The target was an Hsp20/alpha crystallin family protein from Bacillaceae.

Target sequence: MDSWSKMMDWKQMADKYINQSFFPNQQEYPKSSGPQVNIYESDNELLCMVSLPGLNHIDDVELYVYKSSIKLIGNTSLHTHGMSIKQDEIFQGRFEREVPLPYSVREDPIDAYYQKGVLYIRLYRLLTDDRPRKKVDIKYHAD

Starting nanobody, numbered sequentially along the chain: DVQLQASGGGSVQAGGSLRLSCVASQNIFTFVSMGWYRQVPGSQRERVALILDDDLIYAGSVEGRFTISRDNAKNSIYLQMNNLKPEDSAVYYCRAFLERFYWGQGTQVTVSS

Predicted starting complex, target first:
Amino acid sequence: MDSWSKMMDWKQMADKYINQSFFPNQQEYPKSSGPQVNIYESDNELLCMVSLPGLNHIDDVELYVYKSSIKLIGNTSLHTHGMSIKQDEIFQGRFEREVPLPYSVREDPIDAYYQKGVLYIRLYRLLTDDRPRKKVDIKYHAD
Amino acid sequence: DVQLQASGGGSVQAGGSLRLSCVASQNIFTFVSMGWYRQVPGSQRERVALILDDDLIYAGSVEGRFTISRDNAKNSIYLQMNNLKPEDSAVYYCRAFLERFYWGQGTQVTVSS
């Protein structure tokens, strides 16, 4: 039971109180916790596409590849000199996002490049030989 | 703004050791990432070693020879560099990520054969 259940039933309240006061929506939580990511799969290959418009320098993003996830940290900015923002839907600013992968991937090769506002990441499935090669001694436990 | 002060560079013979230090102007326990990069003139900066969410990550070329460590009480990270090779000669930079990436000034490491 979390803090939501202690104070009120958020699920029931969200359906009745649609003015976005009690249920997380666009106004109470960030619409995006970071850049949007698509993952495509073909055979044993993954292609991740990360929307990062306004990356001023490649050093403003860092990619980490774990066994079954990727992590992106960085900062992007869409500079507008002397203009006021009137609508703000394109992600920008600080991000720290870990994205699960559909399966485990190899440490190499990993290809990553940035082009026209998109970071492309190519990963390859980790295929393991799961046939046992060890003799396993079977122990008898009398108790 | 976060300020990073790197020190400890110098000249050593191949096979020698050096220890780099980087002191931050604020508590480092809030940093998502903090670590070391190096650059040889005319090349891109390359990641050497970093601490990311308590994971230690090393470049393959330094694994087993370099050790990154953290002292939260001193707002510092260190890079212990053992069995140095001429290929390790570079300007070493400290970098941290909080709301954006911050860089320290470089410290030169020169390894003579």

All structures and binding effects were computed rather than measured, and they may be mistaken.

The starting nanobody served as the template until a candidate outperformed it. The first candidate, R95Q, replaced a CDR3 arginine that formed a salt bridge with target Glu62. Predicted binding was much weaker. No reliable bound arrangement emerged, probably because neutral glutamine could not supply the positive charge that paired with the glutamate.

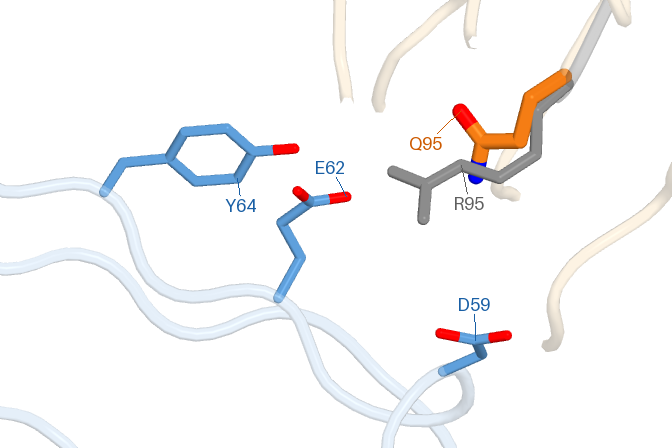
R95Q near target Asp59, Glu62 and Tyr64, with the old side chain gray, the new one orange and target residues blue. Dashes in these pictures mark polar contacts in a single prediction; the description keeps to bonds found in a majority of the models.

F101I changed a CDR3 phenylalanine that lay against target Asp60, Val61, Glu62, Ile73 and Gly74. This candidate came out far behind in the prediction, its placement uncertain. Isoleucine, though hydrophobic, presumably could not cover the same surface as a flat ring.

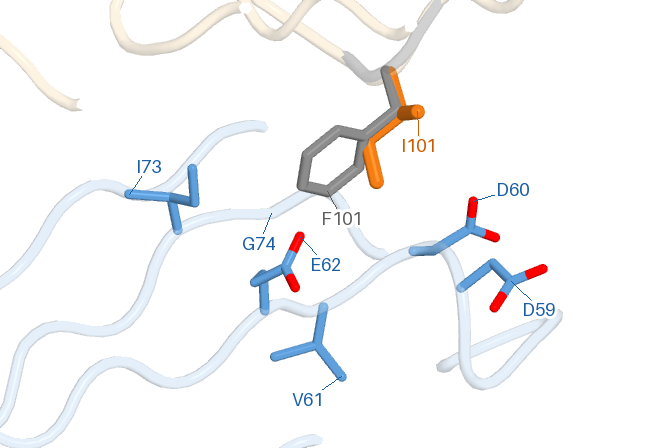
F101I beside target Asp60, Val61, Glu62, Ile73 and Gly74.

In CDR1, V32T altered a valine touching target Ile73 and Glu96. Predicted binding was essentially unchanged, and the template kept valine. Threonine made hydrogen bonds to target Arg94 and Glu96, while binder Phe101 lost contact with target Gly74. The polar gains may simply have offset the lost packing.

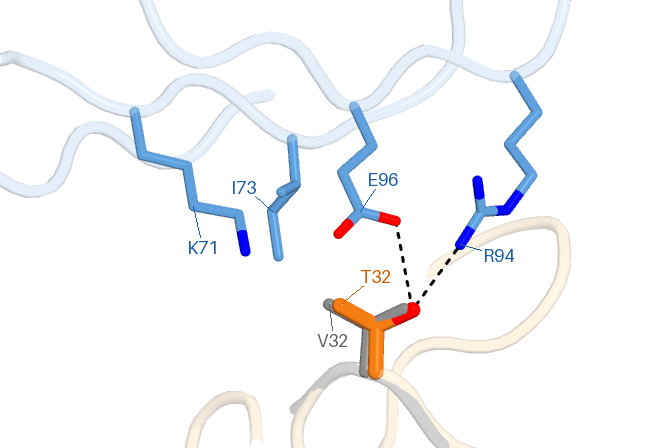
V32T with target Ile73, Arg94 and Glu96.

F97L exchanged another CDR3 ring, which rested on target Ile73, Gly74 and Arg94. The modelled interface deteriorated sharply. No convincing complex formed, suggesting that leucine lacked the breadth to span this patch of strand.

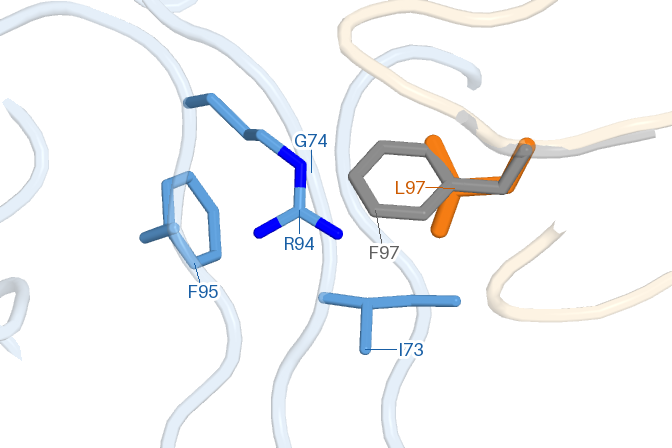
F97L beside target Ile73, Gly74 and Arg94.

L98D+F101Y changed Leu98, whose backbone hydrogen-bonded to target Arg94, and added a hydroxyl to the ring lying against target Asp60 through Glu62, Ile73 and Gly74. The pair was predicted to weaken binding greatly, leaving the new contacts unresolved. Crowding by the hydroxyl or the added negative charge could have been responsible.

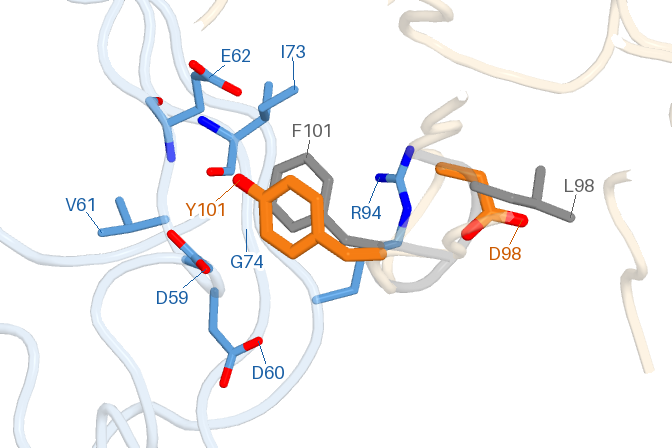
L98D+F101Y with target Asp60, Glu62, Ile73 and Arg94.

D53R+E99D reversed a CDR2 charge and shortened a CDR3 side chain. Binder Asp53 had paired with target Lys71 but sat near the like-charged Glu96, while binder Glu99 made a backbone hydrogen bond to target Asn75. The candidate was predicted to bind more tightly and became the template.

Arg53 formed a salt bridge with target Glu96, despite lying near the target's positive Lys71 and Arg94, and Asp99 kept the backbone bond. The nanobody shifted, bringing its Arg95 against target Glu62 and its Phe101 away from target Gly74. The new charge pairing was a plausible cause of the gain, but neither mutation was tested alone.

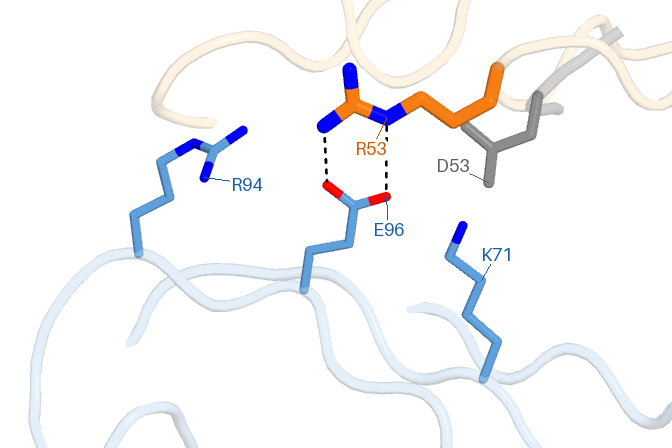
D53R among target Lys71, Arg94 and Glu96.

V32Y+R53H enlarged the valine beside target Ile73 and Glu96 and replaced the arginine paired with Glu96. Predicted binding was far weaker, with no dependable docking. Tyrosine may have been too bulky, and mostly neutral histidine was unlikely to preserve the salt bridge.

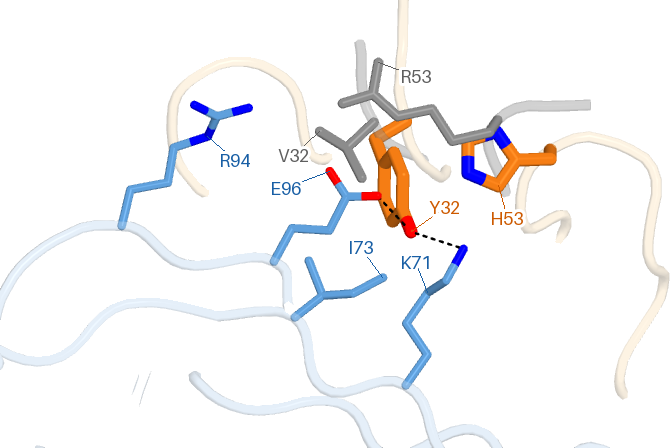
V32Y+R53H near target Lys71, Ile73, Arg94 and Glu96.

L52F+R95Y introduced two rings. Binder Leu52 had touched target Tyr64, and binder Arg95 by now engaged both target Glu62 and the backbone of Asp59. The candidate fell far behind in the prediction and could not be placed reliably. As with R95Q, the lost charge seemed the likely cause, obscuring any effect of Phe52.

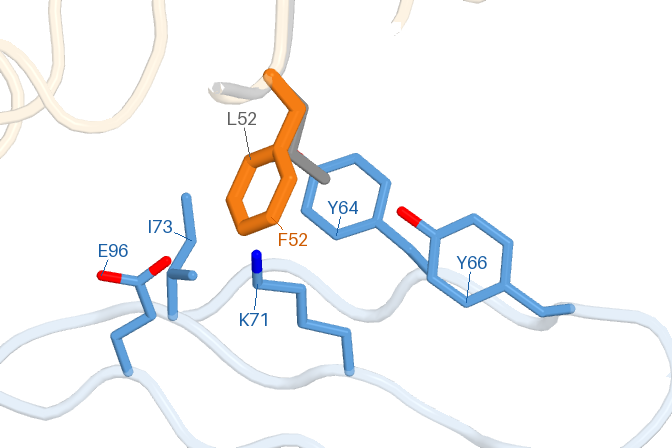
L52F with target Tyr64, Tyr66, Lys71 and Ile73.

R53G+F97S removed the side chain paired with target Glu96 and the ring covering target Ile73, Gly74 and Arg94. The modelled interface deteriorated severely, leaving no clear binding mode. Glycine and serine were probably too small to replace either interaction.

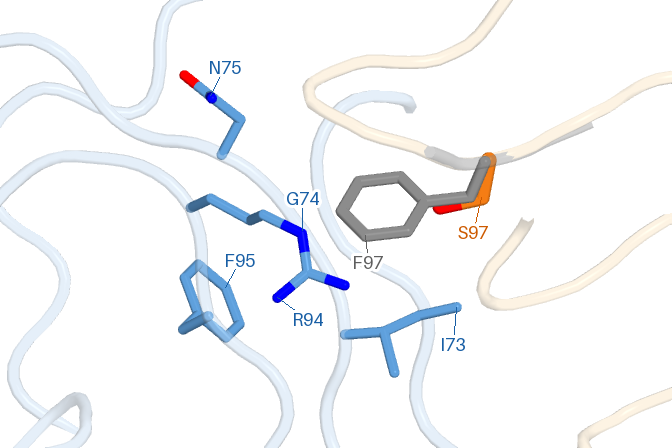
F97S near target Ile73, Gly74 and Arg94.

V32T+I57R revisited the valine next to target Ile73 and Glu96 and changed a CDR2 isoleucine resting on target Tyr64. Together they were predicted to weaken binding greatly, and the bound geometry was uncertain. Because V32T had been neutral on the earlier template, suspicion fell on the long, charged Arg57 at a hydrophobic contact.

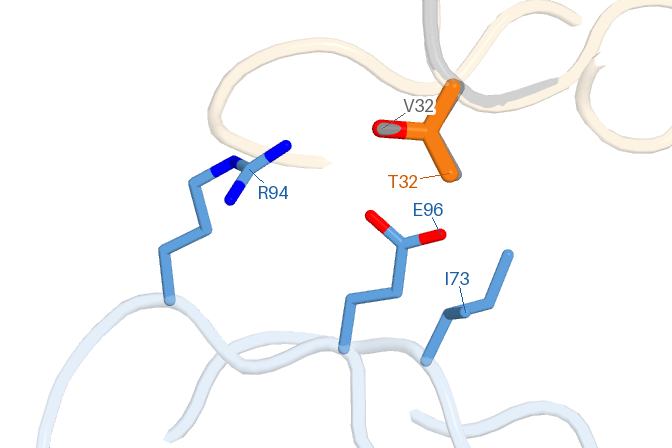
V32T beside target Ile73, Arg94 and Glu96.

R95L+F97L put leucines in place of the arginine engaging target Asp59 and Glu62 and the ring over target Ile73, Gly74 and Arg94. This candidate was predicted to bind much more weakly. It had no well-defined position, consistent with the earlier separate losses of that charge and that ring.

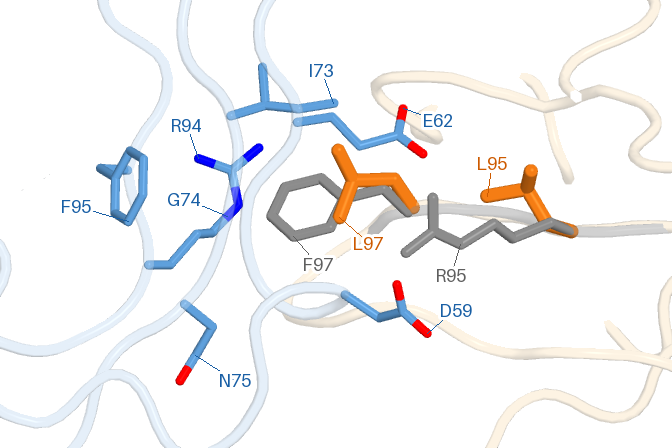
R95L+F97L with target Asp59, Glu62, Ile73 and Arg94.

V32H placed an imidazole ring where valine touched target Ile73 and Glu96. Predicted binding was much weaker, and no trustworthy contacts emerged. Alongside the threonine and tyrosine candidates, this suggested that position 32 had room only for a compact side chain.

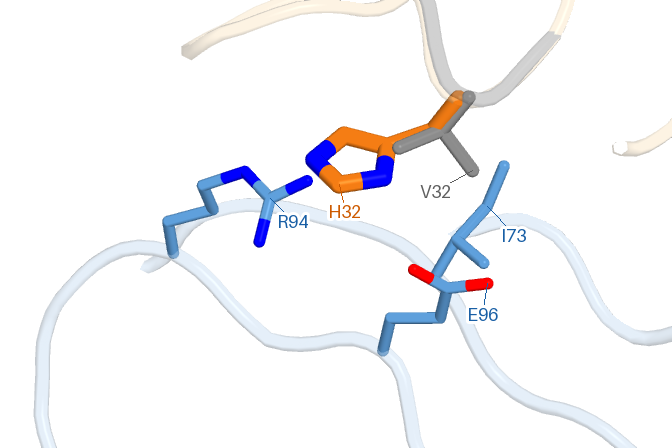
V32H near target Ile73, Arg94 and Glu96.

S33A+F101G trimmed a CDR1 serine that grazed target Ile73 and deleted the ring against target Asp60 through Glu62 and Ile73. The pair came out far behind in the prediction, without a settled orientation. Given the F101I result, the missing ring was the likelier cause.

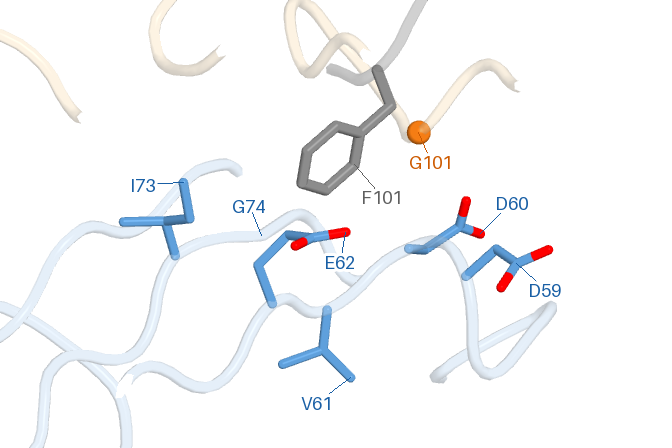
F101G beside target Asp60, Val61, Glu62 and Ile73.

F97S was then tried alone, replacing the phenylalanine on target Ile73, Gly74 and Arg94. It was predicted to weaken binding drastically. No credible complex emerged even with binder Arg53 present, so that salt bridge apparently could not compensate for the lost aromatic packing.

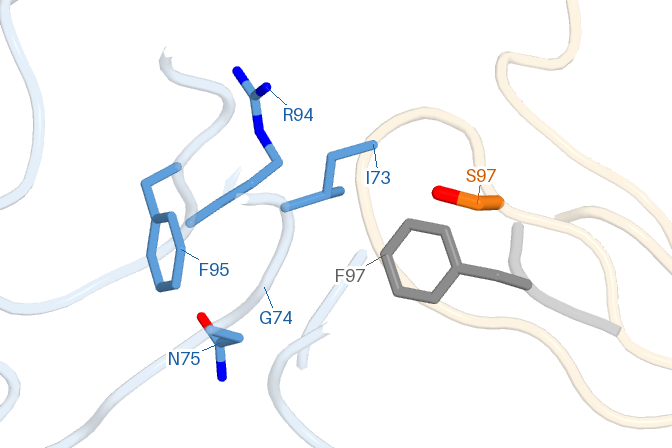
F97S with target Ile73, Gly74, Asn75 and Arg94.

L50M+L52Y changed two CDR2 leucines, both in contact with target Tyr64. The modelled interface improved, and both mutations joined the template.

Tyr52 lay against target Tyr64, Tyr66, Lys71 and Ile73 and hydrogen-bonded to target Glu96, whereas Met50 only brushed target Glu62 and Tyr64. As the nanobody shifted, its Ser33 and Arg47 gained hydrogen bonds to target Glu62 and the Leu63 backbone, respectively, and its Phe101 regained target Gly74. Binder Val32 lost contact with target Glu96, and binder Arg53 moved clear of the target's Lys71 and Arg94. Tyrosine's broad ring and polar tip seemed well suited to this partly aromatic, partly charged surface, although its contribution was not separated from methionine's.

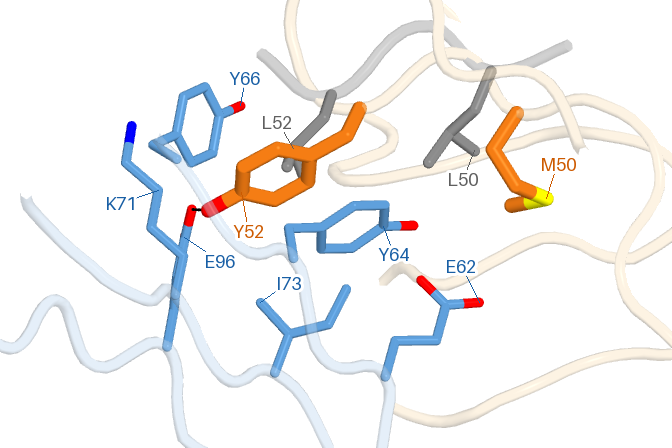
L50M+L52Y among target Glu62, Tyr64, Tyr66, Lys71, Ile73 and Glu96.

R95K substituted lysine for the arginine that packed and paired with target Glu62 and bonded to the Asp59 backbone. The mutation was predicted to strengthen binding and was carried forward. Lysine kept the salt bridge and hydrogen bond but lost the packing. Unlike glutamine, tyrosine and leucine, it retained a positive charge, which probably explained why it was tolerated. The contacts did not explain its advantage over arginine.

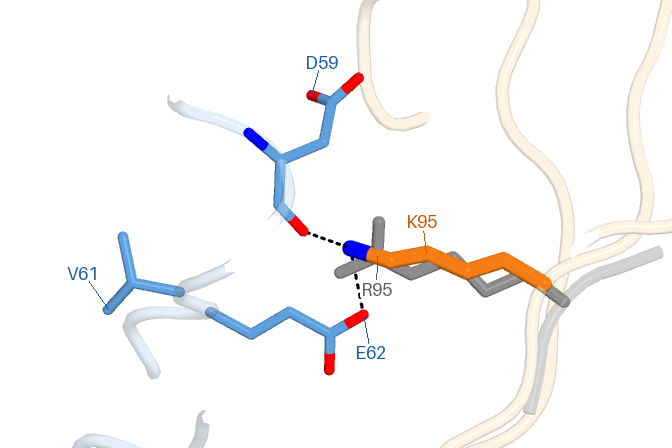
R95K beside target Asp59, Val61 and Glu62.

Y52S+L98N replaced the tyrosine spanning target Tyr64, Tyr66, Lys71, Ile73 and Glu96, along with the leucine whose backbone bonded to target Arg94. Predicted binding was far weaker, and the complex was poorly defined. Since asparagine could in principle keep a backbone bond, losing the tyrosine was the more plausible cause.

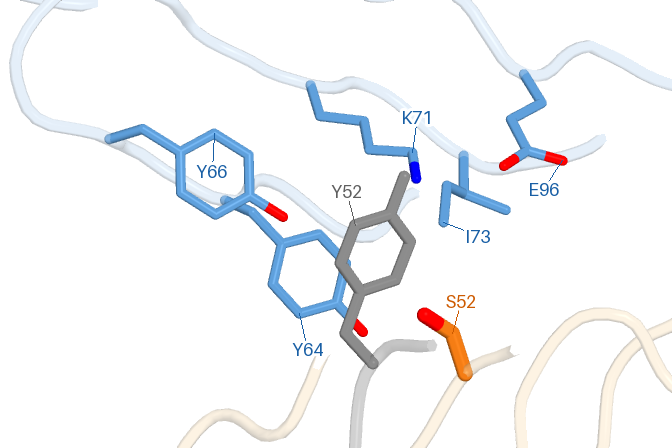
Y52S with target Tyr64, Tyr66, Lys71, Ile73 and Glu96.

D99Y+F101P altered the aspartate whose backbone bonded to target Asn75 and the ring against target Asp60 through Glu62, Ile73 and Gly74. The candidate came out far behind in the prediction, with no reliable fit. Proline removed the aromatic surface and may have distorted CDR3, while the effect of Tyr99 remained unknown.

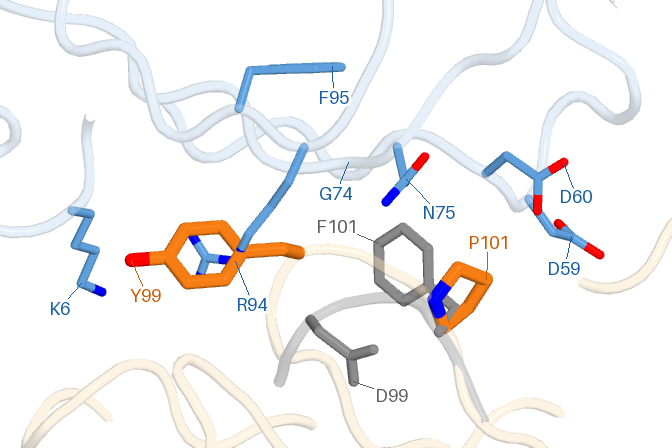
D99Y+F101P near target Asp60, Gly74, Asn75 and Arg94.

The best design overall was L50M+L52Y+D53R+R95K+E99D. It was predicted to bind much more tightly than the starting nanobody, through a confidently modelled interface.

Final sequence: DVQLQASGGGSVQAGGSLRLSCVASQNIFTFVSMGWYRQVPGSQRERVAMIYRDDLIYAGSVEGRFTISRDNAKNSIYLQMNNLKPEDSAVYYCKAFLDRFYWGQGTQVTVSS

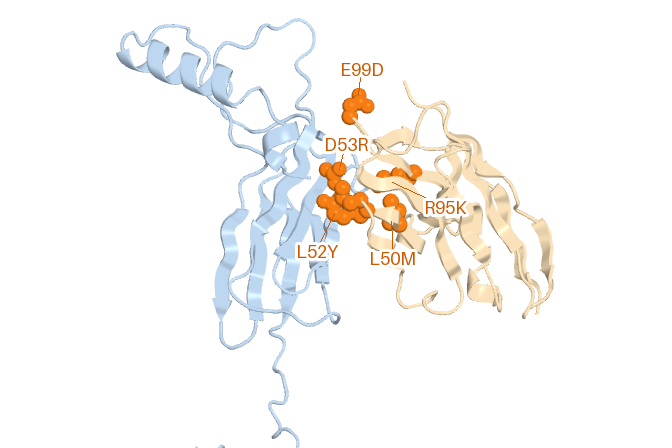
The whole final complex, with the target pale blue, the binder pale orange and side chains differing from the start as orange spheres.

The predictions favored a binder with phenylalanines at 97 and 101, covering the target surface around Ile73 and Gly74, and a positive residue at 95, preferably lysine, facing target Glu62 and the Asp59 backbone. In CDR2 they favored Tyr52 against target Tyr64 and Tyr66, and Arg53 paired with target Glu96, though these arrived together with Met50 and Asp99, respectively. Binder positions 98 and 99 contributed backbone hydrogen bonds, and position 32 suited a compact valine or threonine. The changes to avoid, by these predictions, were neutralizing position 95, replacing either phenylalanine and placing a ring at 32. Paired mutations also argued, less directly, against shrinking Tyr52 or putting arginine in place of the hydrophobic Ile57.